Engineer: An exposed tryptophan sits among aromatic strand residues on our target, a DUF1905 domain-containing protein from Alphaproteobacteria. The target sequence is: MDFDQSYEISGEVVLWNFEKGSWHFFVIPSEIADEIKFFNANKLRGFRSLKVKATIGETIFATSIFPDSKSGGYFLPLKASVRKSENIVAGDIIMVQLSL

The starting design is a helical minibinder of 84 residues: QAAIDAIDEALDQEGKFSSEEERLLEEIIAAFIAVGQGDISPRLTRRIRRLAERIRRSGAAVLEQLFRQFIRAARRRRRRRANQ

Predicted complex (target, then binder):
């Protein structure tokens, strides 16, 4: 029994600094992550990442989400083209639609 | 100065990767997150060493570059903890 799952999530943009730049993530809270895991257990690959389609504002992009073992949530990577299109910076609270 | 963000470049090229290269990218990212969150377990260290070998065999320059950045970031985190 298949059906599309869509989530509208408000969350913080965080960043990791390394030598020549920064990598930005959107933080998916654990309550929502638990629901995603429950309804998508059959799609989980051996590394517990999950392929998603994300919409932020007018921008739609495909990516993977990765578990946050400390919070029990997920991280959604925010590549540079997406951040540029939607004027996203670290510390922002943004709304993301996720489709699985 | 235009620094190439290896993670963004790898994500932009994901559709061009073989299945093995895609798995390697996901493992690099998962390891990077785990180290950033403070995982220092011997199990993670062993996985990182095995991952390094698989990346070298792959011959994918983008993944090798990404992994080098990961190793540098991980060593800096250990140094800061030792100095504090």
């Amino acid at each position: 029994m298949d059906f599309d799952q869509s989530y509208e999530i408000s969350g913080e943009v965080v960043l990791w600094n390394f030598e020549k730049g920064s990598w930005h993530f959107f933080v998916i809270p654990s309550e929502i992550a638990d629901e995603i895991k429950f309804f998508n257990a059959n799609k989980l690959r051996g590394f517990r990442s999950l392929k998603v389609k994300a919409t932020i504002g007018e921008t739609i992009f495909a990516t993977s989400i990765f578990p946050d073992s400390k919070s029990g949530g997920y991280f959604l990577p925010l590549k540079a083209s997406v951040r540029k299109s939607e004027n996203i910076v670290a510390g922002d609270i943004i709304m993301v639609q996720l489709s699985l | 100065q235009a620094a190439i963000d290896a993670i963004d470049e790898a994500l932009d090229q994901e559709g061009k990767f073989s299945s093995e290269e895609e798995r390697l990218l996901e493992e690099i990212i998962a390891a990077f997150i785990a180290v950033g969150q403070g995982d220092i377990s011997p199990r993670l260290t062993r996985r990182i060493r095995r991952l390094a070998e698989r990346i070298r065999r792959s011959g994918a320059a983008v993944l090798e570059q990404l992994f080098r950045q990961f190793i540098r970031a991980a060593r800096r985190r250990r140094r800061r903890r030792a100095n504090q």

Analyst: That tryptophan is W23, and the site also includes the target's W16, F18, F25 and F66, along with several lysines and arginines. Every structure and binding effect here is computed rather than measured.

Engineer: What happens with D8F in the binder's first helix and R47F in its third?

Analyst: That variant is predicted to bind much more tightly. Binder D8 lay against target K79 and A80, hydrogen bonding to the A80 backbone, whereas F8 rests on W23, F25 and P77. Binder R47 only grazed the target's own F47, but the new ring settles against it and G46. Burying nonpolar surface probably helps, though the pose shifts and neither edit can take sole credit. Both are carried forward.

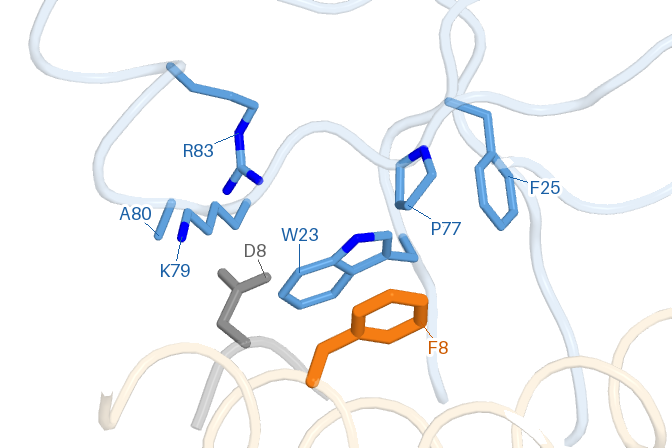
D8F is shown near target W23, F25, P77 and K79, with the old side chain gray, the new one orange and target residues blue. Here and below, any dashes link polar atoms that lie close in one sampled model; the text goes by what most predictions agree on, which may be fewer bonds.

Engineer: And I7F, next door in the first helix?

Analyst: The modelled interaction gets much weaker, so I7 stays. Neither side chain touches the target consistently, yet binder I4 loses target W16, F8 loses F25, and E26 loses F66. The bulky ring may disturb how the binder's helices sit together.

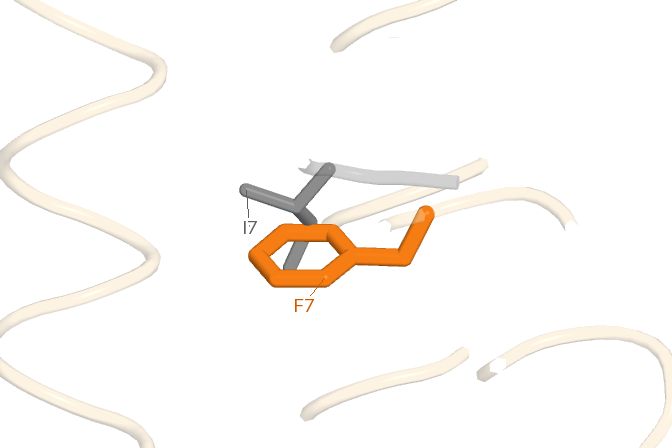
I7F is shown with no target residue near enough to draw.

Engineer: How about F8Y, with R80K in the fourth helix?

Analyst: This pair is predicted to bind far more weakly and is dropped. Binder Y8 keeps target W23 but trades F25 and P77 for K79 and a hydrogen bond to the H24 backbone. Binder K80 loses the arginine's salt bridge to target E19. The hydroxyl may suit the nonpolar patch poorly, but either edit could be responsible.

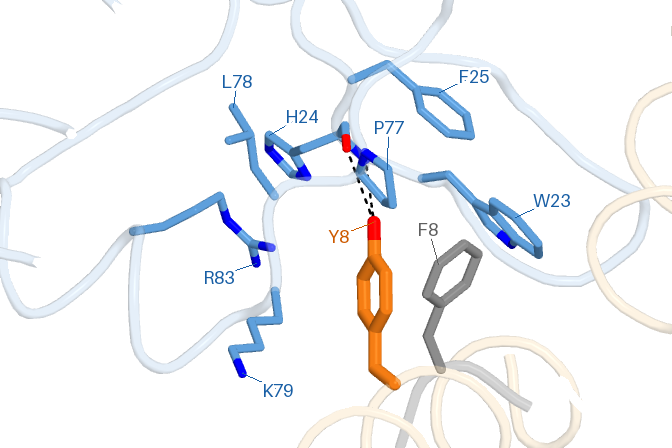
F8Y is shown with target W23, H24, F25, P77 and K79.

Engineer: What does I29T do in the second helix?

Analyst: Predicted binding is about the same, and I29 stays. Both side chains lie against target F66, which suggests that a smaller, more polar branched residue can serve here.

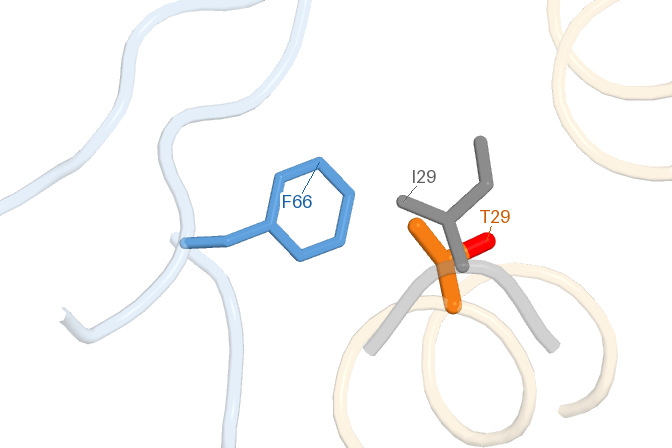
I29T is shown beside target F66.

Engineer: And F32P, further along that helix?

Analyst: The modelled interaction becomes far weaker, so the edit is discarded. Binder F32 leaned on target F18, while the proline variant cannot be placed reliably on the target. Proline lacks the backbone hydrogen that a helix needs, so distortion is a likely cause.

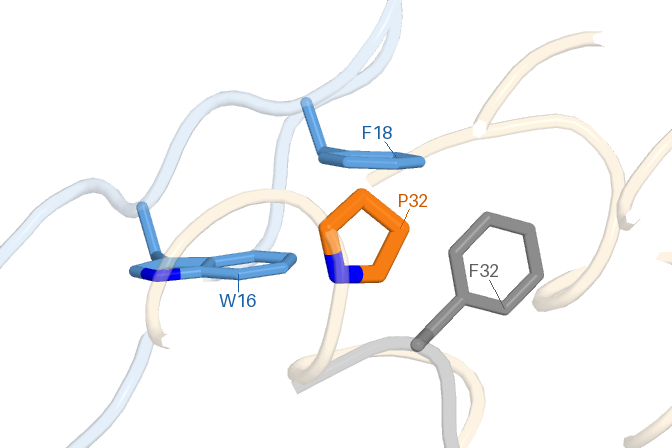
F32P is laid onto the earlier design's pose, near target W16 and F18.

Engineer: What about reversing a charge with R23D, early in the second helix?

Analyst: It is predicted to bind more tightly and becomes the best design so far. Binder R23 sat close to target R45, positive against positive. D23 instead forms salt bridges with target R45 and K51, apparently turning repulsion into attraction.

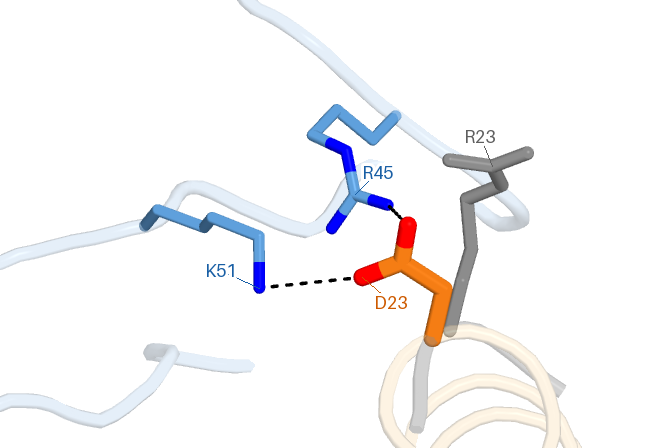
R23D is shown with target R45 and K51.

Engineer: How does D5T fare in the first helix?

Analyst: The modelled interaction gets stronger, and T5 is kept. Both residues hydrogen bond to the backbone of target S22, but threonine also touches W23. Its methyl group plausibly offers the ring some nonpolar surface while the polar contact survives.

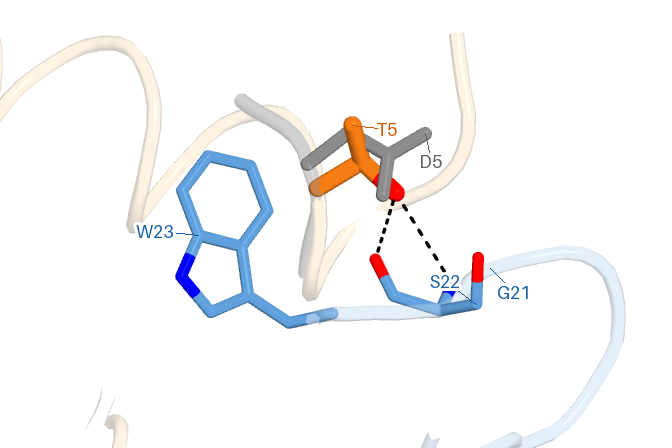
D5T is shown with target G21, S22 and W23.

Engineer: Suppose D12L in the first helix comes with Q37E in the second?

Analyst: That variant is predicted to bind much more weakly, and neither edit is kept. Binder D12 touched target K79 and hydrogen bonded to the A80 backbone, while binder Q37 hydrogen bonded to target D68 and S69. No dependable pose emerges afterward. Leucine's side chain cannot hydrogen bond, and glutamate might repel D68, but these explanations cannot be separated.

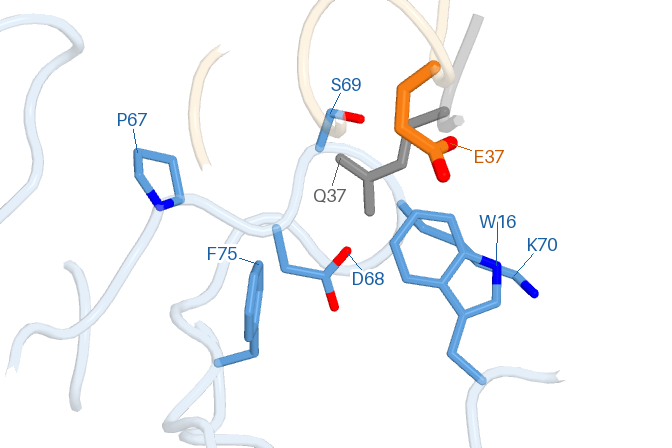
Q37E is shown near target D68, S69 and K70.

Engineer: What about Q37K alone?

Analyst: The modelled strength hardly changes, so Q37 remains. The lysine gives up the hydrogen bonds to target S69, forms a salt bridge with D68, and lies along W16, K70 and F75. The exchange seems roughly even.

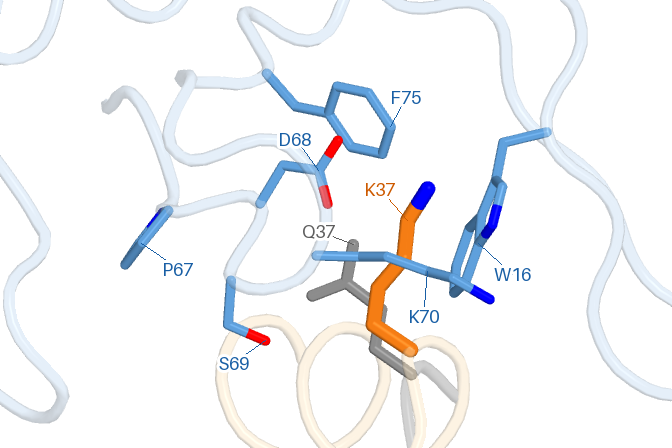
Q37K is shown with target W16, D68, S69, K70 and F75.

Engineer: And R43M in the third helix?

Analyst: It is predicted to bind about as tightly as the best design so far, and is not adopted. Binder R43 touched target F47 and R48, despite sharing the latter's charge. Methionine keeps only F47, so lost packing may offset the relief from repulsion.

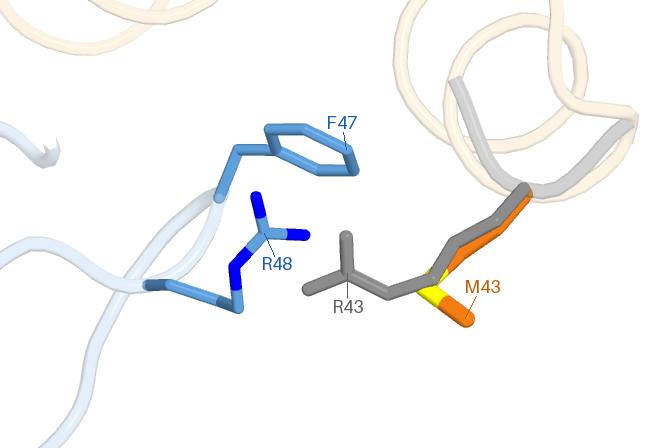
R43M is shown with target F47 and R48.

Engineer: What comes of D12E together with F32L?

Analyst: The modelled interaction strengthens, and both edits carry forward. Binder E12 retains the contacts with target K79 and A80 and also reaches W23. Binder L32 touches target W16 as well as F18. Elsewhere, binder I4 gains target S22 and W23, while T5 loses its hydrogen bond to S22. Fuller coverage of the tryptophans may explain the gain, though neither edit is isolated.

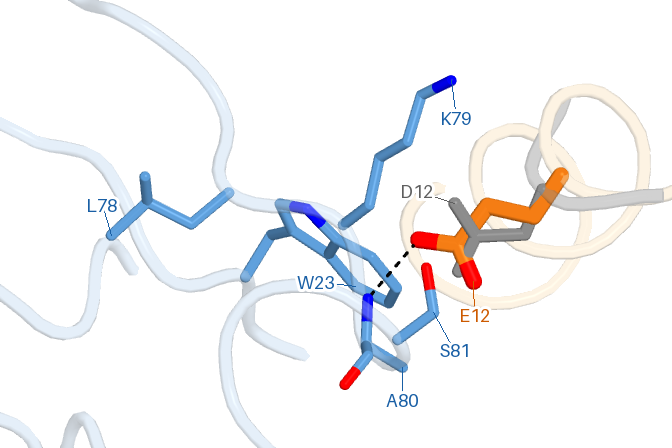
D12E is shown with target W23, K79 and A80.

Engineer: How does I7F behave on this updated design?

Analyst: Again it is predicted to bind far more weakly, and I7 stays. Position 7 still makes no lasting target contact. Others rearrange: binder F8 gains target F66, but A30 loses it, and E26 loses its salt bridge to target R45. The repeated result suggests an indirect effect through the binder's own packing.

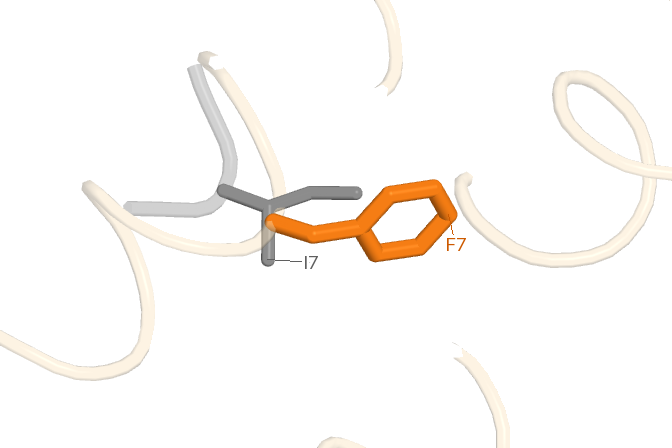
I7F is shown on the updated design, with no target residue close enough to appear.

Engineer: What about L32F and A34I, both in the second helix?

Analyst: The modelled interaction gets weaker, so both are left behind. Binder F32 keeps target F18 but loses W16, while I34 touches target F47 just as alanine did. This fits a preference for leucine at 32, though the added bulk at 34 could also matter.

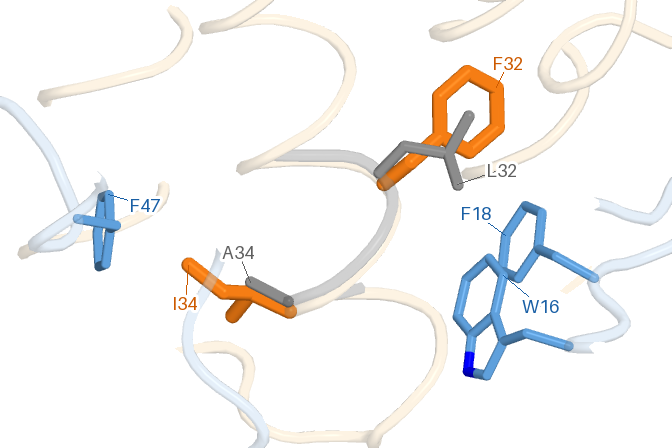
L32F and A34I are shown with target W16, F18 and F47.

Engineer: And F8D, paired with E26D in the second helix?

Analyst: Predicted binding stays about level, and the best design so far stands. Binder D8 swaps the ring's packing against target W23, F25 and P77 for a hydrogen bond to W23. Binder D26 loses target R45, keeps K51 and S64, and adds a hydrogen bond to S49 and contact with F66. Binder I7 and I29 also reach W23. These gains may compensate for the missing ring.

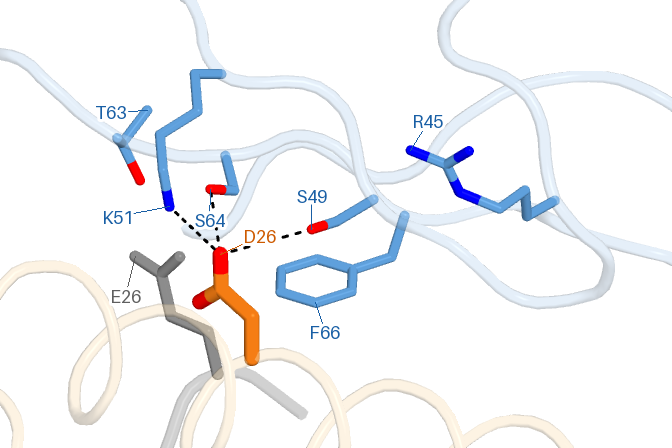
E26D is shown with target R45, S49, K51, S64 and F66.

Engineer: What if F8D comes with the binder edit F47R instead?

Analyst: That variant is predicted to bind more weakly, so both phenylalanines stay. Binder D8 again hydrogen bonds to target W23. Binder R47 touches target F47 and hydrogen bonds to the G46 backbone, while binder A34 loses target F47. An aromatic partner may suit that loop better, but the previous variant also carried E26D, so the comparison does not isolate position 47.

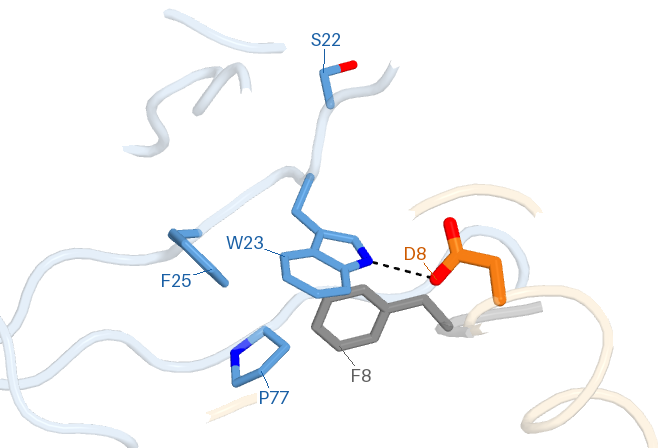
F8D is shown with target S22, W23, F25 and P77.

Engineer: What does I40V do, in the loop after the binder's second helix?

Analyst: The modelled interaction is about as strong as before, and I40 stays. Neither residue holds a contact with the target. Binder Q37 gains target W16 and loses its hydrogen bonds to S69, with no evident net effect.

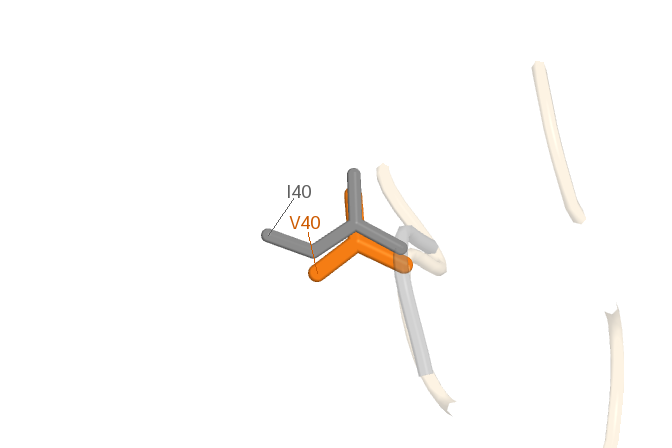
I40V is shown without target residues, as none is close enough.

Engineer: Which design comes out best overall?

Analyst: The one carrying D5T, D8F, D12E, R23D, F32L and R47F. It is predicted to bind much more tightly than the start, with a confidently modelled interface. Its sequence is: QAAITAIFEALEQEGKFSSEEEDLLEEIIAALIAVGQGDISPRLTRFIRRLAERIRRSGAAVLEQLFRQFIRAARRRRRRRANQ

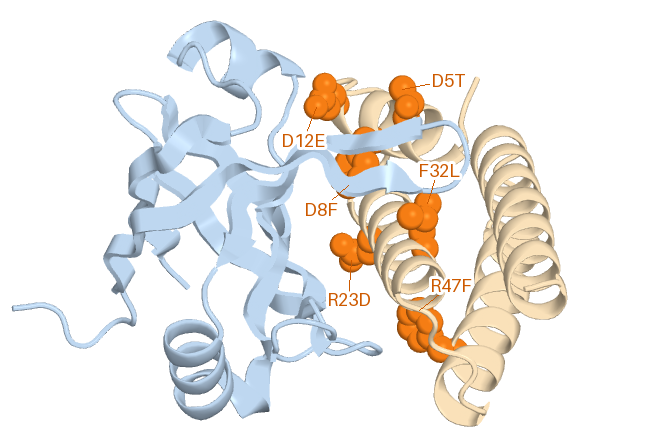
The final complex shows the target in pale blue, the binder in pale orange and side chains that differ from the start as orange spheres.

Engineer: So what does this target want from a binder?

Analyst: The predictions favor nonpolar cover for its aromatic strands. Binder I4 and F8 meet target W23, L32 meets W16 and F18, and I33 spans W16, F25, F66 and F75. Binder F47 covers the target's G46 and F47 loop. Support for F8, L32 and F47 comes from paired edits, and aspartate at 8 is tolerated alongside D26.

Around that core, they favor acidic residues at binder positions 23 and 26, facing the basic patch of target R45 and K51, and threonine over aspartate at 5. Binder E12 hydrogen bonds to the target's A80 backbone, R80 pairs with target E19, and either glutamine or lysine at 37 suits target D68.

They argue against phenylalanine at binder position 7 and proline at 32, and against the combinations F8Y with R80K, D12L with Q37E, L32F with A34I, and F8D with F47R.